# Side-chain substitutions in a minibinder against glutaredoxin

Target, glutaredoxin: MTFDPADEGLDTDEVQELVDDTIENNEVVLFMKGTPMMPQCGFSKRAIGLLTKYREDVETVDVLQNLEAFRAALEEYSGWETIPQTYVEGEFVGGSDILAELDERGDLAETLNAEDVEVDASDDADDDQTVESPF

Starting minibinder: GPKRLKELFEEAFEEFEKKYPESDDFLALIQVFENLIQKELDDNPEDYSEEGLFKLMDELREVVKEARKYPNAKEKRKYIKEATKERLEKYAQ

A model of the two together, with the target as the first chain:
Amino acid sequence: MTFDPADEGLDTDEVQELVDDTIENNEVVLFMKGTPMMPQCGFSKRAIGLLTKYREDVETVDVLQNLEAFRAALEEYSGWETIPQTYVEGEFVGGSDILAELDERGDLAETLNAEDVEVDASDDADDDQTVESPF
Amino acid sequence: GPKRLKELFEEAFEEFEKKYPESDDFLALIQVFENLIQKELDDNPEDYSEEGLFKLMDELREVVKEARKYPNAKEKRKYIKEATKERLEKYAQ
């Protein structure tokens, strides 16, 4: 890392630990360039768009915080160092084009374990009592 | 250009056959080629547009879809190699 890594960046061991913990503790994980609100490349933008069609709980990690360290750590998991990379229940699913292909085949929702989860807030099938905490 | 994109596809296909000889749905080929394409974009950002490479990946996925009409992996692979090379020549003109 060529700037002040102690203030913001993660060293290689910290990146490895973050990657391990994030993959192990979250059902759907996306390692991407940028954030969901500010993706920094089109491949990452497509990936988060596809994932959020089916899951509202996607955990994202911005690899630009230490790109080289994240590439090395992710290569140990998937065999690939390119970004983005998607993990579901600890298993590598693929990059941006794999997500697009799975969606085109009609398989993405199942791959994400999301067949009964919708992002659409207007679903009233199970809970009209919304509940106790409206704004 | 078209020569370099064809070289990348040949590399992807060779790697795919070496690492994933049992794949019959070619998802691994899509993944391998995307990785080579993204590395090429990262290394040569002035030579490529991201939109152009998205379209190239769309063409490969369409060829893979077309290959489903063939009955076995050998014929599917032959079709994919020939059809992708043809698409690459048209795309990169």

All structures and binding effects described here are computed, not measured.

## 1. Position 34

The first variant changes E to H at position 34 in binder helix 2, where E34 contacts target F43 and hydrogen-bonds to the backbone of S96 and D97. With this substitution, the target is predicted to find the binder a much looser partner. H34 keeps F43 and a hydrogen bond to D97 but loses S96; its rigid ring may fit poorly here. The starting design remains the baseline, which only an improved variant replaces.

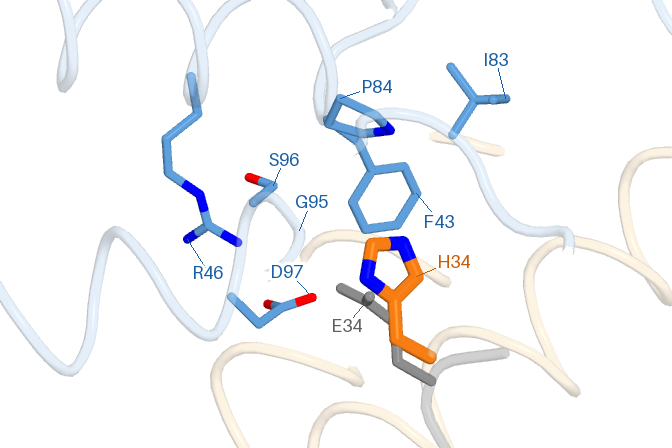
E to H at position 34 near target F43, S96 and D97, with the old side chain gray, the new one orange and target residues blue. Only one of the repeated predictions is pictured each time, with dashes for its possible hydrogen bonds; only those that persist from model to model count as bonds in the text.

## 2. Positions 27 and 61

This variant combines L to M at position 27 (helix 2) with R to F at position 61 (helix 3). L27 lies against target I98, E101 and R105, while R61 forms salt bridges with target D97, E101 and E104. Judged against the baseline, the pair confers greatly diminished predicted binding. The binder shifts, M27 retains only I98, and F61 rests on D97 and E101 without offsetting their charge. Either change could be responsible.

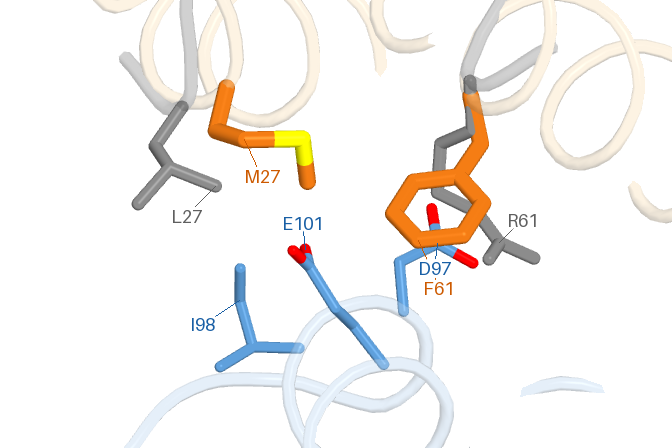
R to F at position 61 and L to M at position 27 beside target D97, I98 and E101, with the old binder superposed on the new pose.

## 3. Position 30

The substitution I to M at position 30 replaces a helix 2 residue touching target D97, I98 and E101. It likely makes the binder far looser than the baseline. M30 holds no stable contact, suggesting that this spot needs compact, branched bulk.

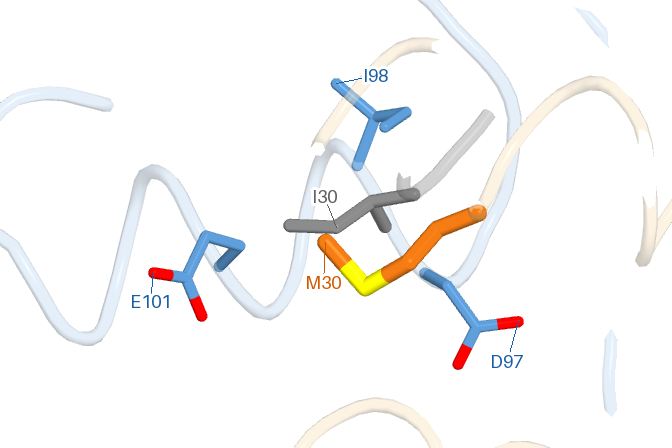
I to M at position 30 beside target D97, I98 and E101.

## 4. Position 50

In helix 3, E to P at position 50 replaces a residue that contacts target C41 and F43 and hydrogen-bonds to the G42 backbone. Due to this substitution, the modelled interaction is undermined. P50 loses all three contacts, probably because proline has neither the reach nor the polar tip of glutamate.

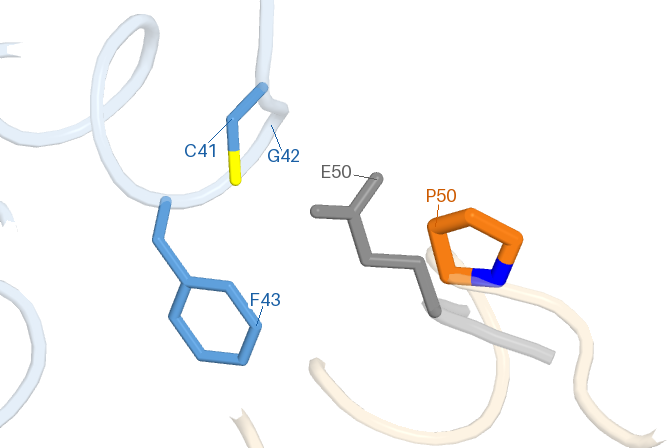
E to P at position 50 beside target C41, G42 and F43.

## 5. Positions 20 and 34

Here Y to V at position 20, a loop residue grazing target W80, accompanies E to Y at position 34, which faces target F43, S96 and D97. Together they are predicted to be highly detrimental to binding. V20 makes no lasting contact, and Y34 keeps F43 but trades S96 and D97 for T82 and the I83 backbone. A ring at 34 again seems ill suited, although V20 may contribute.

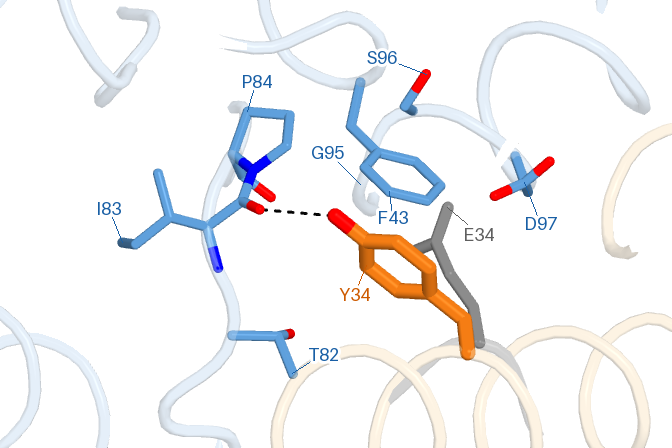
E to Y at position 34 near target F43, T82, I83, S96 and D97.

## 6. Positions 35 and 61

This variant pairs N to D at position 35, where helix 2 meets target W80 and T82, with R to I at position 61, opposite the target's acidic D97, E101 and E104. It is predicted to fall far short of the baseline. D35 keeps both neighbours and adds a hydrogen bond to the T82 backbone, whereas I61 reaches only D97. The lost salt bridges are a plausible cause, though not an isolated one.

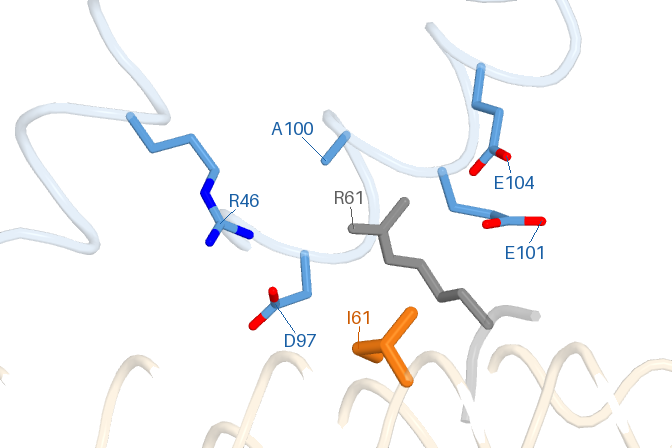
R to I at position 61 facing target D97, E101 and E104.

## 7. Positions 27 and 61

The substitutions are L to V at position 27, beside target I98, E101 and R105, and R to D at position 61, which bridges to the acidic patch. With both introduced, the target is expected to find a much looser partner. No reliable binding arrangement emerges, so new contacts are unknown, but D61 would plausibly repel the target's carboxylates.

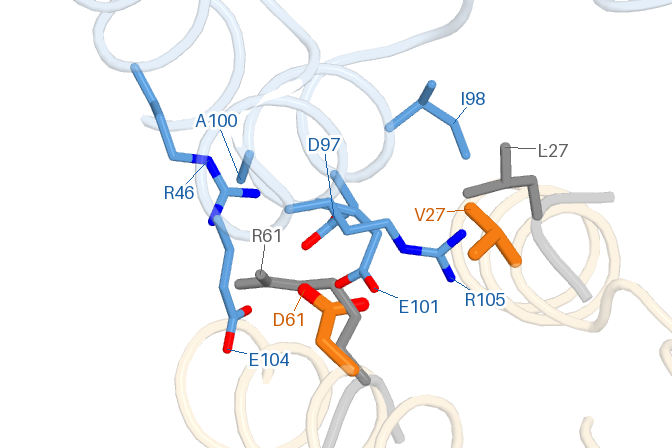
R to D at position 61 and L to V at position 27 near target D97, I98, E101 and E104, with the variant superposed on the earlier pose.

## 8. Positions 20 and 61

Next, Y to F at position 20, at the edge of target W80, joins R to E at position 61, the partner of target D97, E101 and E104. Relative to the baseline, they confer sharply diminished predicted binding. The binder's placement is again uncertain. Charge reversal seems a likelier cause than the loss of a peripheral hydroxyl.

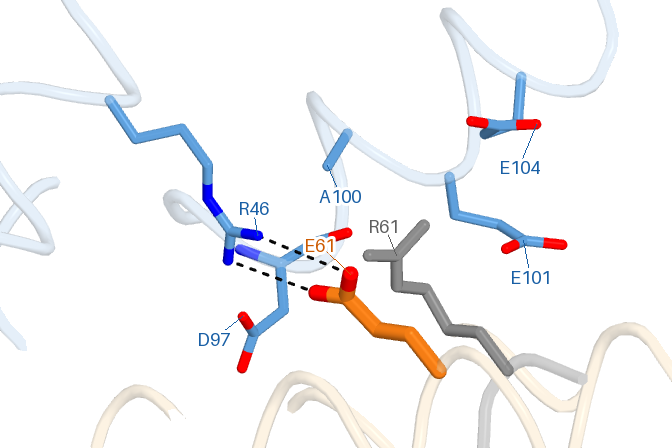
R to E at position 61 near target D97, E101 and E104.

## 9. Position 27

The substitution L to V at position 27 now appears alone, shortening the side chain that spans target I98, E101 and R105. It likely yields a far looser binder. V27 reaches only I98, binder I30 loses target E101, and binder D25 loses its backbone hydrogen bond to R105. Leucine's shape apparently seats this whole end of the helix.

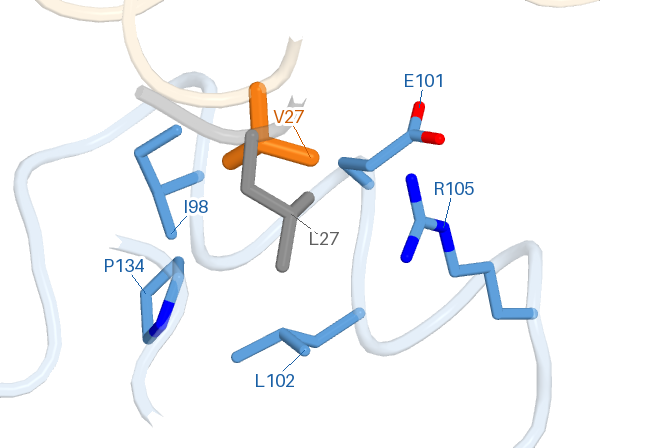
L to V at position 27 near target I98, E101 and R105.

## 10. Positions 1 and 34

This variant makes G to S at position 1, away from the interface, and E to Q at position 34, against target F43, S96 and D97. The predicted interaction is essentially undisturbed, and neither substitution is kept. S1 stays uninvolved, while Q34 contacts G95 and D97 without the backbone hydrogen bonds. Relief of repulsion from D97 may offset that loss, and shape seems to matter more than charge.

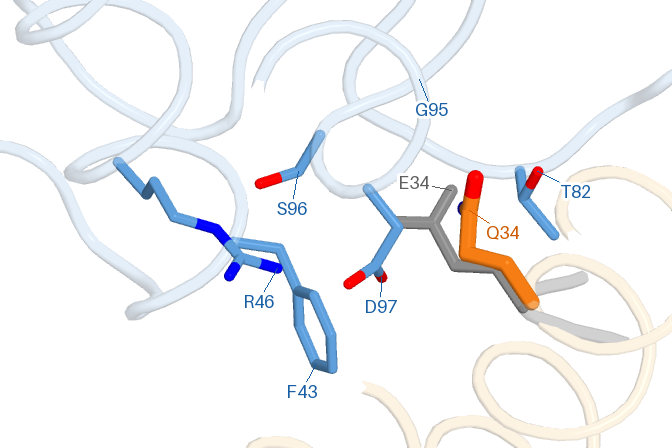
E to Q at position 34 near target F43, G95, S96 and D97.

## 11. Positions 27 and 35

Here L to D at position 27, against target I98, E101 and R105, accompanies N to D at position 35, against target W80 and T82. The combination is predicted to be strongly detrimental. D27 retains I98 but sits near the like-charged E101, and D35 only brushes E81 and T82. Added negative charge probably suits this acidic surface poorly.

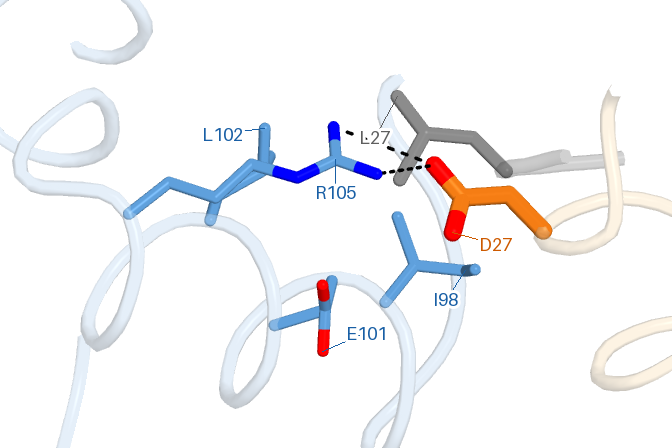
L to D at position 27 near target I98, E101 and R105.

## 12. Positions 32 and 69

The variant carries V to I at position 32, where helix 2 touches target W80, and K to A at position 69, a helix 3 site without stable target contact. It is predicted to outbind the baseline and becomes the new one. I32 still meets W80, and A69 remains uninvolved. The extra methyl group may cover the indole better, but the two effects cannot be separated.

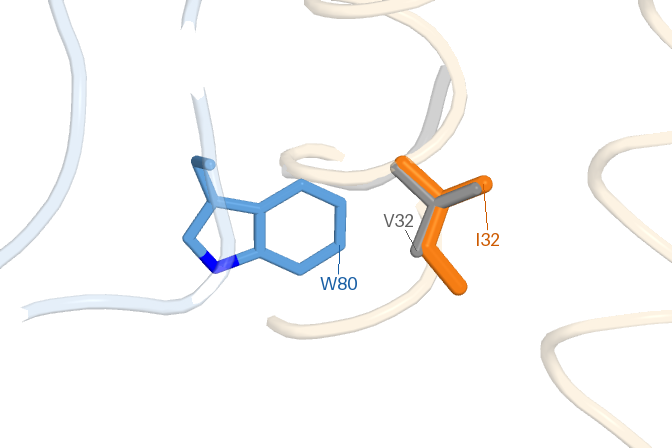
V to I at position 32 beside target W80.

## 13. Positions 61 and 65

Two helix 3 substitutions follow, R to L at position 61 and K to Y at position 65. In the new baseline, R61 forms salt bridges with target E101 and E104, and K65 with E104. With these changes, the target is predicted to find a far looser partner. No dependable pose results, plausibly because both positive charges facing the acidic patch are gone.

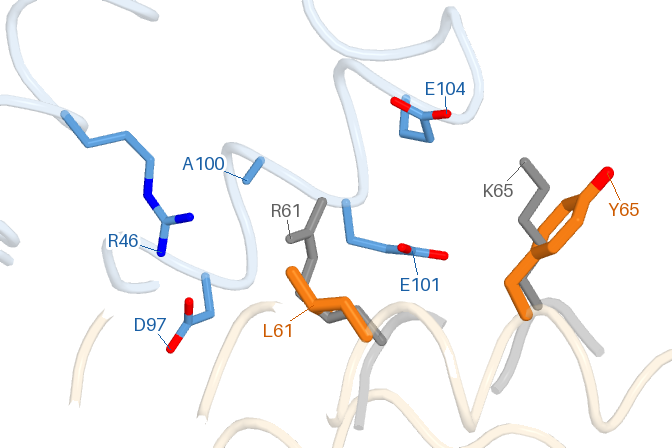
R to L at position 61 and K to Y at position 65 near target D97, E101 and E104.

## 14. Position 32

The substitution I to M at position 32 alters the residue resting on target W80. Judged against the baseline, it confers diminished predicted binding. M32 still touches W80, so the contacts offer no explanation; a stiffer, branched side chain may simply fit better.

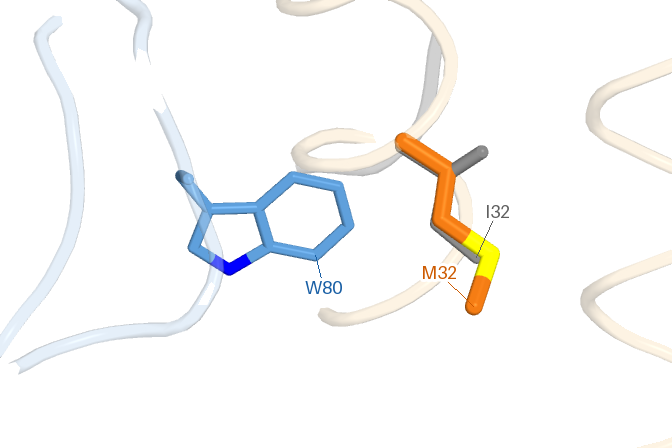
I to M at position 32 beside target W80.

## 15. Positions 25 and 58

This variant makes D to N at position 25, a loop residue with a backbone hydrogen bond to target R105, and D to S at position 58 in helix 3, which forms a salt bridge with target R46. The pair likely makes a looser binder. Neither new residue holds a contact, suggesting that acidic groups help near these arginines, though their shares are unresolved.

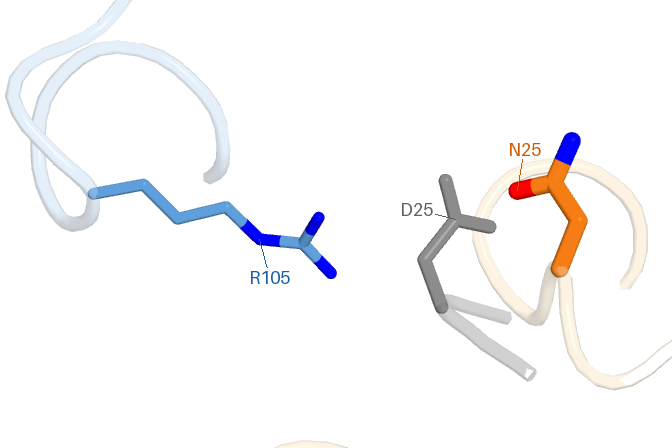
D to N at position 25 beside target R105.

## 16. Position 54

In helix 3, F to M at position 54 replaces a ring lying against target G42, F43 and R46. Due to this substitution, the modelled interaction is greatly reinforced, and the variant becomes the baseline. M54 has the same neighbours, so the contacts alone do not account for the gain. A flexible chain may follow this surface more closely than a flat ring.

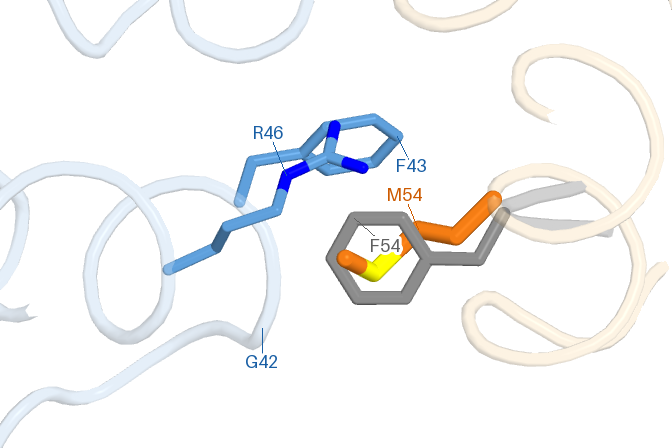
F to M at position 54 against target G42, F43 and R46.

## 17. Positions 27 and 38

Here L to Y at position 27, against target I98, E101 and R105, joins Q to R at position 38 in helix 2, which contacts target F43, T82 and the I83 backbone. They are predicted to be severely detrimental. R38 preserves those contacts, but Y27 exchanges E101 and R105 for L102, and binder Q31 loses target W80 and G95. The bulky ring may displace the helix, although R38 could contribute.

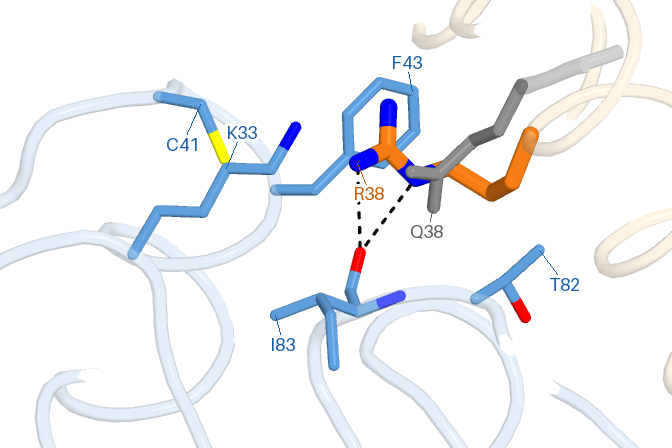
Q to R at position 38 near target F43, T82 and I83.

## 18. Positions 42 and 65

The substitutions are D to K at position 42 in helix 2, salt-bridged to target R71, and K to R at position 65, salt-bridged to target E104. The variant roughly matches the baseline in predicted binding and is not adopted. K42 pairs with target E68 while remaining near R71. R65 adds a bridge to E101 as binder R68 loses its own, so the exchanges may cancel.

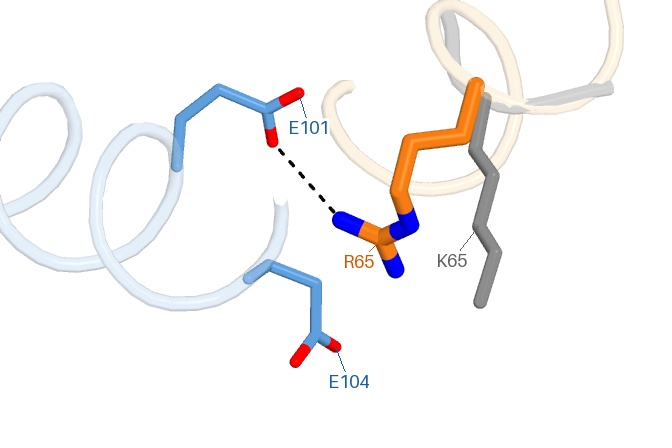
K to R at position 65 beside target E101 and E104.

## 19. Positions 35 and 39

In helix 2, N to I at position 35, against target W80 and T82, accompanies K to A at position 39, which skims target E81. With both introduced, the target is expected to find a much looser partner. I35 keeps its neighbours and A39 has none, but binder Q31 and I32 both lose W80. Branching at 35 may disturb that packing, and the missing positive charge could also matter.

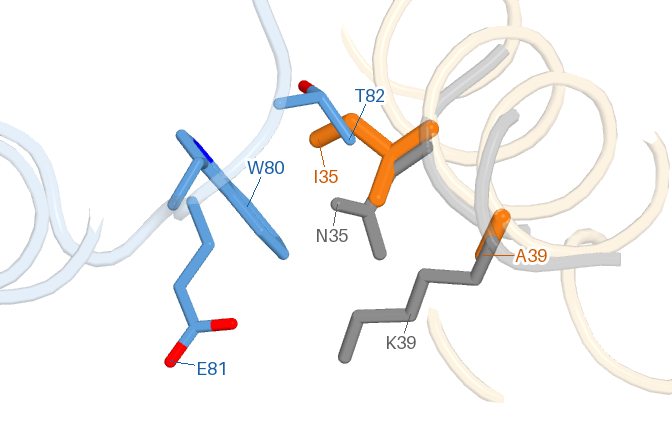
N to I at position 35 and K to A at position 39 near target W80, E81 and T82.

## What the target favors

The best design is variant 16, with V to I at position 32, F to M at position 54 and K to A at position 69. It has a confidently modelled interface and is predicted to bind far better than the starting design.

Final sequence: GPKRLKELFEEAFEEFEKKYPESDDFLALIQIFENLIQKELDDNPEDYSEEGLMKLMDELREVVKEARAYPNAKEKRKYIKEATKERLEKYAQ

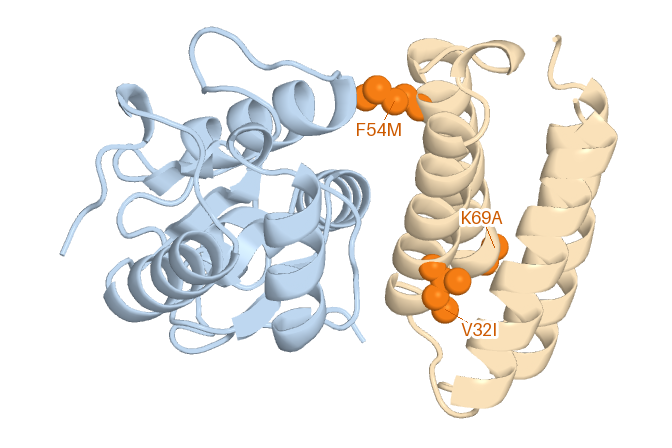
The final complex, with the target pale blue, the binder pale orange and side chains that differ from the start as orange spheres.

The predictions favor precisely shaped hydrophobic residues on the binder: leucine at 27 and isoleucine at 30 against target I98, isoleucine at 32 against W80, and methionine at 54 against G42, F43 and R46. Methionine is no general solution, since it is disfavored at 30 and 32.

Among polar positions, they favor glutamate or glutamine at 34 and glutamate at 50. Evidence from paired substitutions supports keeping N35, D25 and D58, and especially R61, which faces the target's acidic D97, E101 and E104 alongside a basic residue at 65. They argue against rings at 34, proline at 50, replacements for L27, and neutral or acidic residues at 61.